User: What chemical problem does a binder face on large ribosomal subunit protein uL10 from Hydrogenibacillus? These are the sequences.

Target: MPAEKVETVRELVARFQESAACVLVEYRGLNVAQMTELRNKLKAAGVHFKVYKNTLLRRAAEEVGLQALAPYLEGPTAAAFSADPVAAAKVITEVQKSLEPLKIKAGVLEGKVLSAEETAALAKLPSREELIAKVVGGIQAPLYRIVGVLGSVVHTPLRNFMHGLKAVAEQKQA

Starting minibinder, 77 residues: SAEEAALAALEAYFLGAVREDYRAGLPPRLVETVMSHQYGEFLREGLRANGYSPEETERRTQRALRPFRAKARRLMQ

Predicted structure:
Amino acid sequence: MPAEKVETVRELVARFQESAACVLVEYRGLNVAQMTELRNKLKAAGVHFKVYKNTLLRRAAEEVGLQALAPYLEGPTAAAFSADPVAAAKVITEVQKSLEPLKIKAGVLEGKVLSAEETAALAKLPSREELIAKVVGGIQAPLYRIVGVLGSVVHTPLRNFMHGLKAVAEQKQA
Amino acid sequence: SAEEAALAALEAYFLGAVREDYRAGLPPRLVETVMSHQYGEFLREGLRANGYSPEETERRTQRALRPFRAKARRLMQ
Repeated sequence: MPAEKVETVRELVARFQESAACVLVEYRGLNVAQMTELRNKLKAAGVHFKVYKNTLLRRAAEEVGLQALAPYLEGPTAAAFSADPVAAAKVITEVQKSLEPLKIKAGVLEGKVLSAEETAALAKLPSREELIAKVVGGIQAPLYRIVGVLGSVVHTPLRNFMHGLKAVAEQKQA
Repeated sequence: SAEEAALAALEAYFLGAVREDYRAGLPPRLVETVMSHQYGEFLREGLRANGYSPEETERRTQRALRPFRAKARRLMQ
């Protein structure tokens, strides 16, 4: 197998293993401007998006135990990989409204193959960003101090502010 | 302990989110998988911020995820 194809299969294996989710799309019918719009919106969401040959996708899927993907790998395929389980599905579902030829073929979530319908349903579940906002809005100061939720939800300024509140509370308790 | 109370509150928050998604008609398998992933990531980030080693962080996260998944499945029956 040529060195370029070996490198691509290695990349895909790593992406399947490292990503929480993958969304496979058919992009046939999109013009260059529409593909650029799709790439830009996925990039803005932190989603890796690239066109791959189906033979290389099948090979990589077999290596990571995702053989059930094989039936979906027909026609031009692009793959969107994300560390967030729902980000790619959310962007693709939104963009589909204006880029009608764009279709979801299948997805992968935590090592399991999803149908096109199941993959589209991911868009309705909350992203990490949405959950961070809800947790921050509902935080009771004494509880999150110990679990360290502030460390998982803060930008540096918010984290410094919460540390200040903790110091004042400890001073009054003493 | 206060750590136990904080972990219980975080778990309850995520189980509430599971309930909301289930009542909205979302597929139970997807709800469980996505919400378990999200809860696990919150736990990892929180444990790391509190100085736990990567090994201890993962051990504690998996210890919390097991009962969470069971409770989520019962909640969606």

Reply: It has to cover a hydrophobic surface interrupted by charges. The target presents P85, V86, L122, L125, L131 and V135 among E110, E118, R128 and K134, and the binder meets them with two helices and the loop between. All structures here are computed, and every verdict on binding comes from a predicted interface score, with nothing measured.

User: How does the binder mutation L30->F, in helix 2, fare?

Reply: It underperforms the starting design in silico by a wide margin. L30 rests against target L114, E118 and L122, whereas the phenylalanine candidate has no reliable pose. The rigid ring may be too bulky for a space that suits leucine.

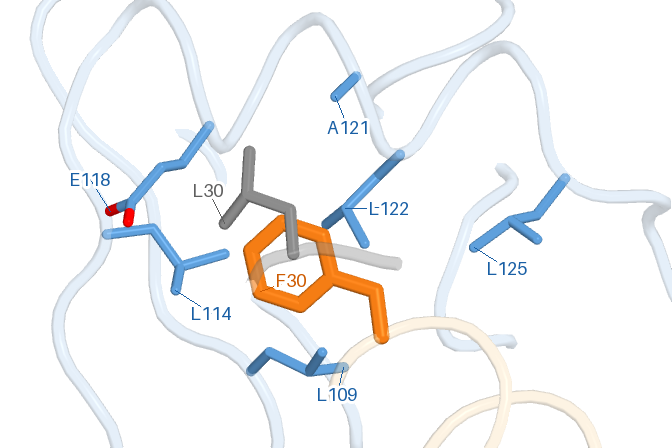
L30->F near target L114, E118 and L122, with the old side chain in gray, the new one in orange and target residues in blue. Here and below, any dashes link polar atoms that lie close in one sampled model; only those that persist from model to model count as bonds in the text.

User: And V34->A, one turn along?

Reply: It ranks far lower. V34 sits against target P85, V86 and L125, and with alanine the binder is no longer placed with confidence. Removing two methyl groups probably leaves this hydrophobic patch underfilled.

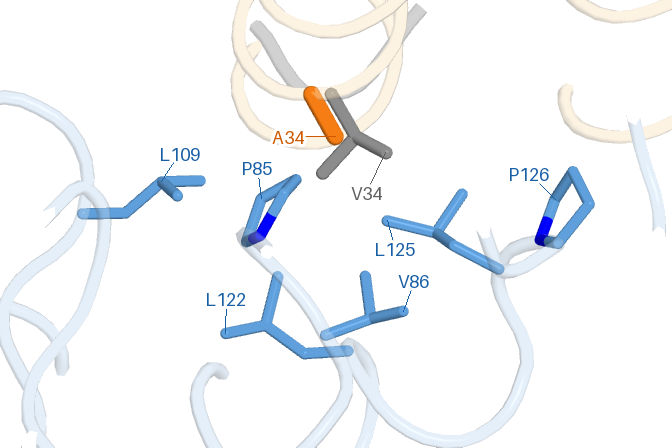
V34->A beside target P85, V86 and L125.

User: What about Q38->I/N50->R, both in helix 2?

Reply: The pair is inferior by the score. Q38 touches target P85, R128 and L131 and hydrogen-bonds to the backbone of P126, a bond isoleucine cannot make. Binder N50 has no consistent partner. No dependable pose emerges, and this candidate cannot separate the two effects.

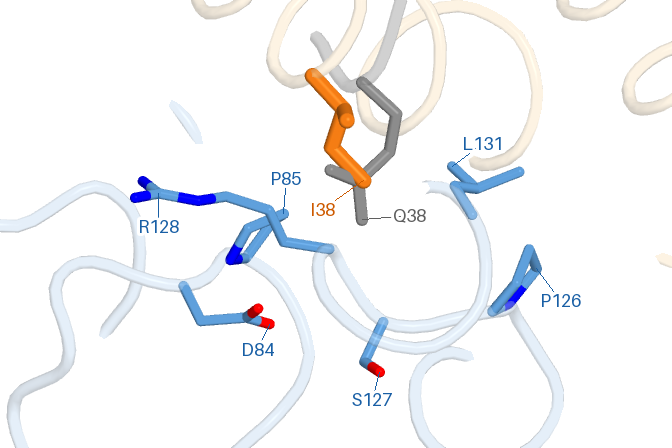
Q38->I among target P85, P126, R128 and L131.

User: How does Q38->L do?

Reply: It ranks lower than the start. Leucine is close to glutamine in size but lacks the amide that bonds to target P126. That loss is a plausible cause, although the pose is too uncertain to show it.

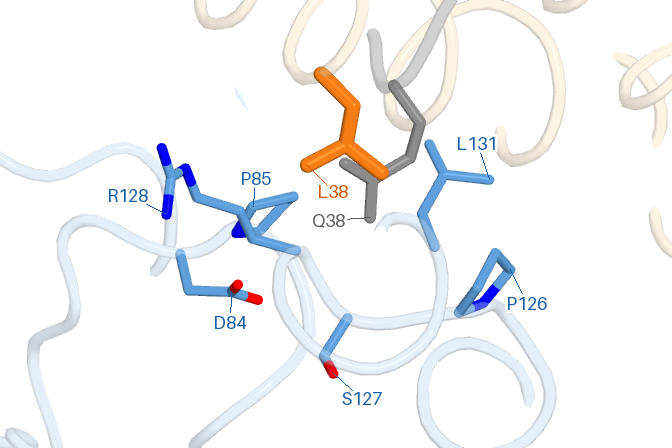
Q38->L with target P85, P126, R128 and L131.

User: And Q38->I/A49->Q?

Reply: This candidate is far inferior by the score. Besides removing the amide at binder position 38, it lengthens A49, a helix 2 residue that only grazes target G151 and R159. Crowding there is conceivable, but the prediction settles on no clear arrangement.

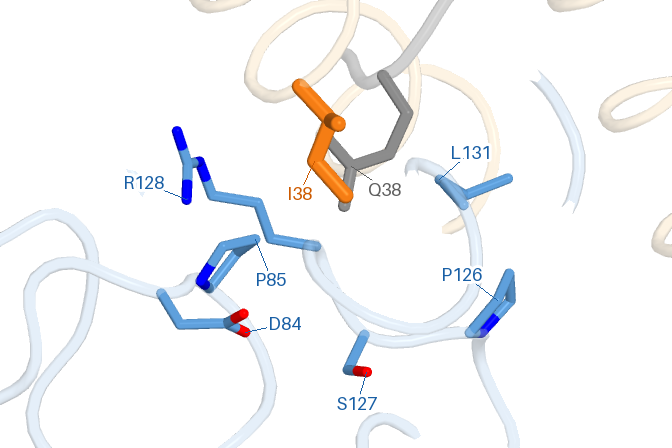
Q38->I near target P126, S127 and R128.

User: What does Q38->I do alone?

Reply: It underperforms in silico, again without a trustworthy pose. Replacing the glutamine is therefore enough to cause a drop. The steeper fall alongside A49->Q suggests an added cost from that mutation, while N50->R offers no evident rescue.

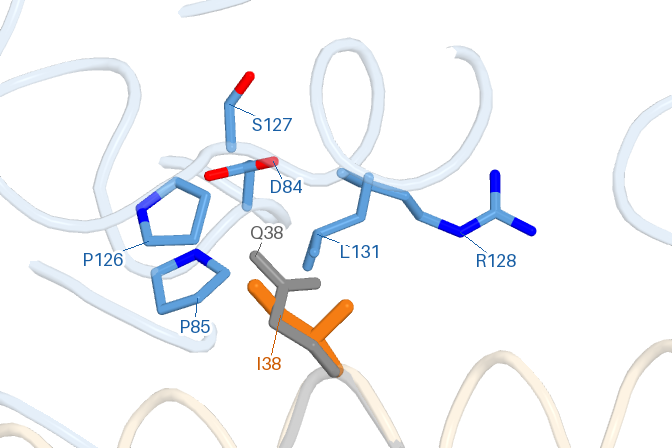
Q38->I laid onto the earlier design's pose, near target P85, P126 and R128.

User: How about F14->Y/E41->I, one in each helix?

Reply: They rank lower, so the starting design remains the running best. F14 leans on target L131, and E41 just brushes target R128. A hydroxyl could be awkward beside the leucine, as could a hydrocarbon beside the arginine, but the pose is unresolved and neither mutation is isolated.

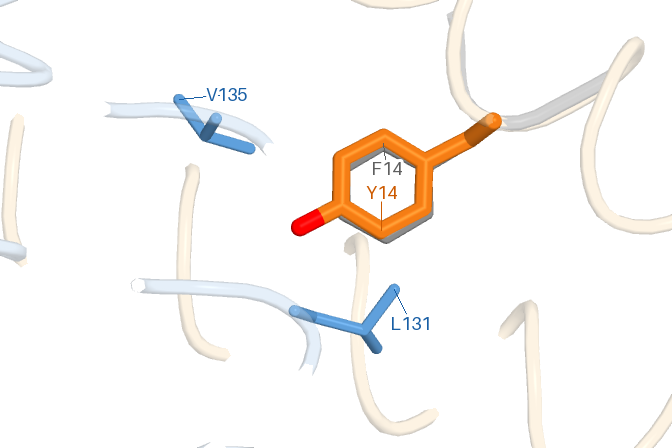
F14->Y laid onto the earlier design's pose, beside target L131 and V135.

User: What happens with H37->N/N50->E in helix 2?

Reply: By the score, it is inferior. Like histidine, N37 touches target P85 and hydrogen-bonds to E110, but it lacks the ring's packing against E110. Binder E50 makes only glancing contact with target T156. The pose moves, and binder F14 leaves target L131. Keeping the hydrogen bond is apparently not enough, though either mutation could be responsible.

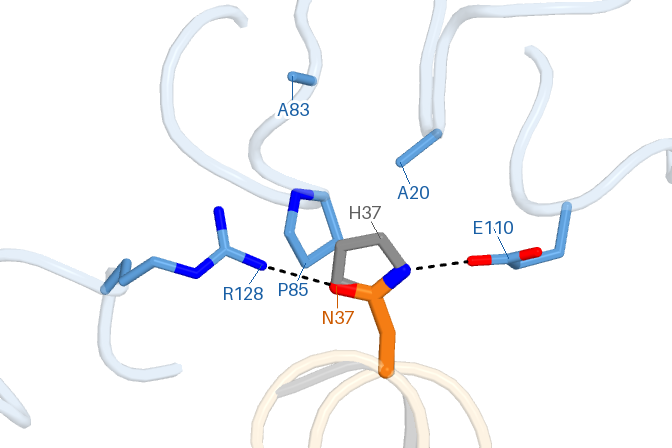
H37->N near target P85 and E110, with the old binder laid onto the new pose.

User: And R29->K, early in helix 2?

Reply: It ranks about level with the running best and is not kept. R29 forms a salt bridge with target E118, while K29 finds no lasting partner in a shifted pose. The bridge seems dispensable, as is common for charge pairs exposed to water.

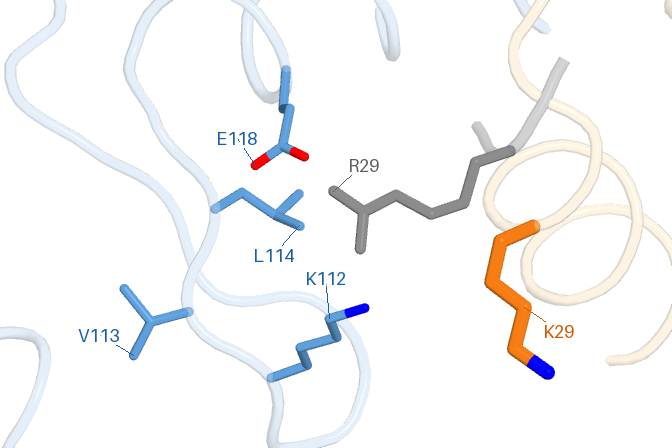
R29->K near target K112, L114 and E118.

User: What of D21->N in helix 1?

Reply: It outperforms the start in silico by a large margin and becomes the running best. Both side chains lie against target L125, so a neutral amide may be cheaper to shield from water there than a carboxylate. Elsewhere, binder L10, Y13 and F42 gain contact with target F161, L131 and L158 respectively, while binder L30 loses E118 and M35 loses L131. The unchanged local contact does not by itself explain so large a gain.

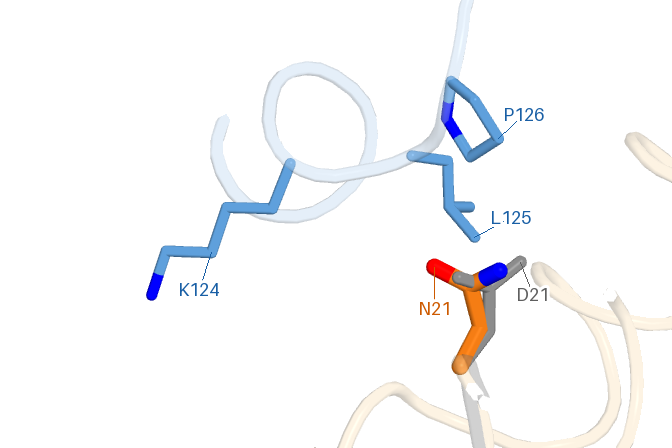
D21->N beside target K124, L125 and P126, with the old binder laid onto the new pose.

User: With N21 in place, how does A6->I in helix 1 fare?

Reply: It ranks lower. In the running best, A6 touches target L165, whereas I6 meets M162. Binder M35 regains target L131, but Y13 loses both its packing and its backbone hydrogen bond with that residue, and A5 leaves target A169. The larger side chain may nudge helix 1 out of position.

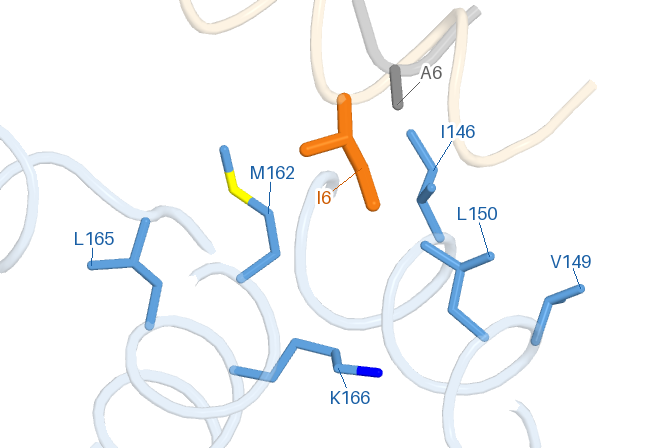
A6->I near target M162 and L165.

User: And Q38->I on this background?

Reply: It heavily underperforms in silico. I38 still reaches target P85, R128 and L131, but the hydrogen bond to the P126 backbone is gone. Binder F14 also loses target L131, and H37 loses a bond to the backbone of target A83. New contacts from binder P27 to A121 and M35 to L131 do not compensate. Glutamine's amide probably helps hold helix 2 in register.

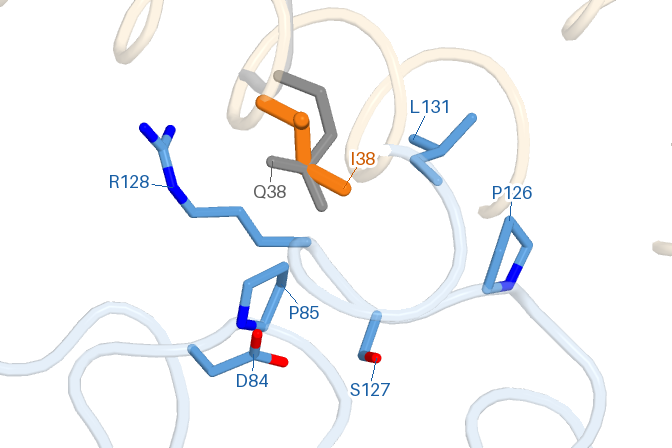
Q38->I surrounded by target P85, P126, R128 and L131.

User: What does A17->Q in helix 1 do?

Reply: It is superior by the score and is carried forward. A17 has no regular contact, but Q17 reaches target L131 and hydrogen-bonds to K134, although binder A5 loses target A169. Glutamine seems suited to this boundary, with methylenes for the leucine and an amide oxygen for the lysine.

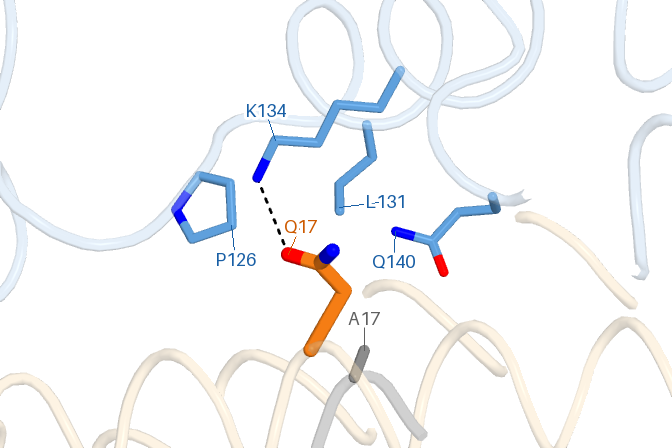
A17->Q near target L131 and K134.

User: How about F42->Y in helix 2?

Reply: That candidate ranks lower. F42 nestles against target L131 and I132. Tyrosine keeps I132 and hydrogen-bonds to its backbone, but loses L131 as the pose shifts. Accommodating the hydroxyl may cost more in packing than the new bond returns.

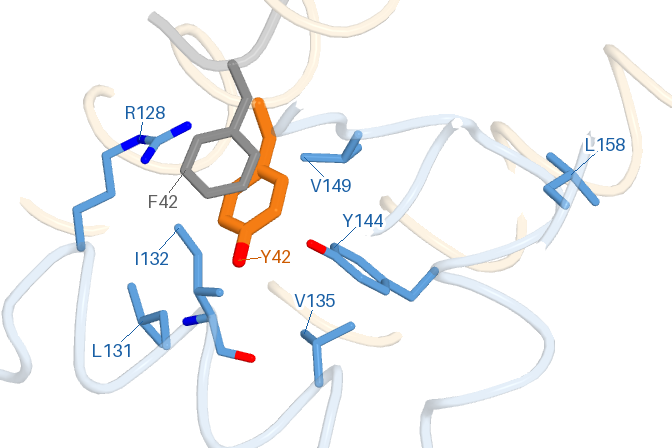
F42->Y beside target R128, L131 and I132.

User: And Y13->F/E41->S, in helices 1 and 2?

Reply: Together they outperform the running best in silico, and both are kept. F13 retains tyrosine's packing with target L131, K134 and V135, giving up L143 and the hydrogen bond to the L131 backbone. S41 hydrogen-bonds to target R128, which E41 hardly reaches. A close approach of like charges, binder R29 and target K112, also disappears. The plain ring may suit its hydrophobic neighbours and the short serine may fit the arginine better, but the credit cannot be divided.

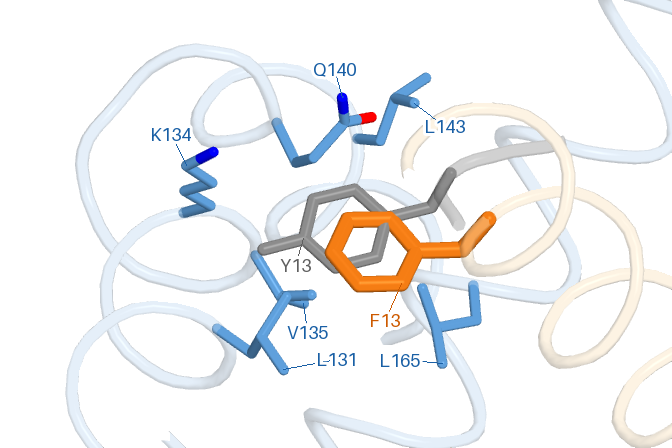
Y13->F among target L131, K134 and V135.

User: What happens with V34->E?

Reply: It is markedly inferior by the score. Glutamate occupies valine's place against target P85, V86 and L125, presumably burying a charge without a partner. Binder H37 loses its bond to the target A83 backbone, and Q38 loses both P85 and its bond to P126. Taken with the alanine result, this suggests that both size and hydrophobicity matter here.

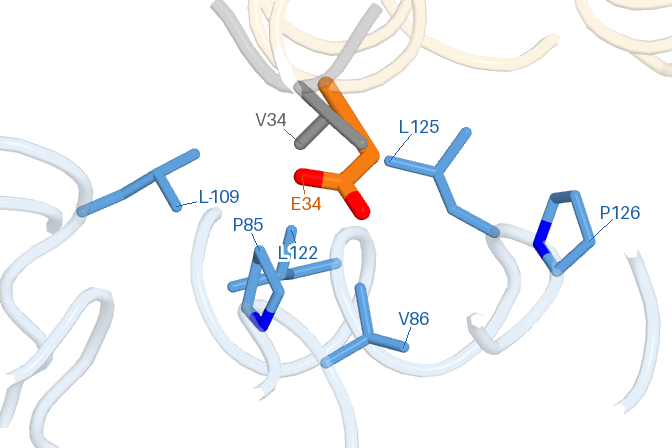
V34->E against target P85, V86 and L125.

User: How does A5->V, near the start of helix 1, compare?

Reply: It performs about equally in silico and is not adopted. A5 now has no stable contact, and valine only skims target I146, probably too lightly to matter.

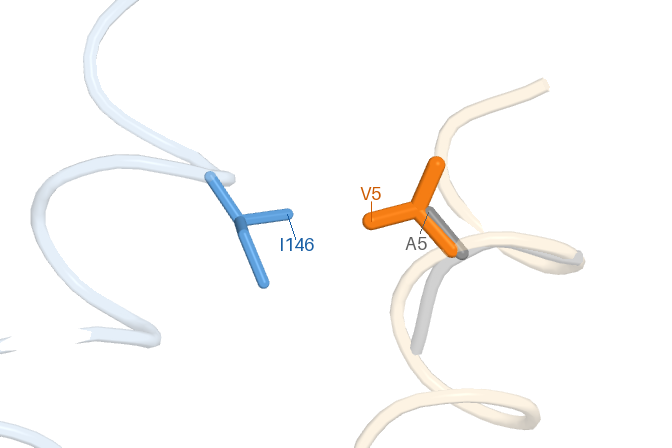
A5->V near target I146, with the old binder laid onto the new pose.

User: And A12->R in the same helix?

Reply: Its rank is essentially unchanged, so the running best stands. The pose shifts, but neither alanine nor arginine engages the target consistently. The position likely faces solvent, where a charge is easily tolerated.

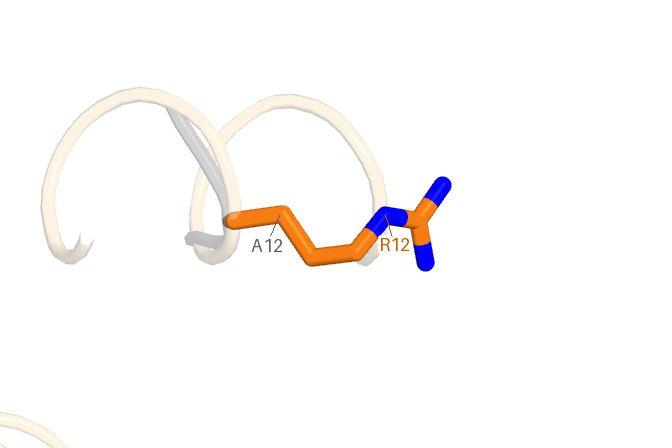
A12->R with the old binder laid onto the new pose and no target residue close enough to draw.

User: Which design comes out best overall?

Reply: The one carrying Y13->F/A17->Q/D21->N/E41->S. It ranks far higher than the start, and its interface is predicted with confidence.

Final sequence: SAEEAALAALEAFFLGQVRENYRAGLPPRLVETVMSHQYGSFLREGLRANGYSPEETERRTQRALRPFRAKARRLMQ

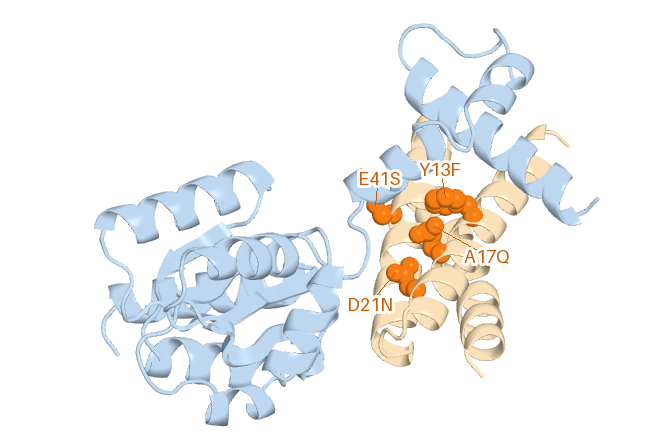
The whole final complex, with the target in pale blue, the binder in pale orange and side chains that differ from the start as orange spheres.

User: So what does this target want from a binder?

Reply: The predictions favor well-fitted hydrophobic side chains with neutral polar groups among them. On binder helix 2, that means leucine at 30 against target L114 and L122, valine at 34 against P85, V86 and L125, and phenylalanine at 42 against L131 and I132. Glutamine at 38 supplies a hydrogen bond to the target P126 backbone, and H37 bonds to A83 and E110. Binder S41 and E45 meet target R128 through a hydrogen bond and a salt bridge.

On helix 1, they favor neutral asparagine at 21 beside target L125, glutamine at 17 reaching L131 and K134, and a small residue at 6. Binder F13 and F14 cover target L131, though the evidence for them, as for H37 and S41, comes from paired mutations.

The changes to avoid, by these predictions, are an aromatic ring at binder position 30, a smaller or charged residue at 34, a purely hydrocarbon replacement at 38, a hydroxyl on the ring at 42 and extra bulk at 6. The substitutions at 5, 12 and 29 make little difference to predicted binding.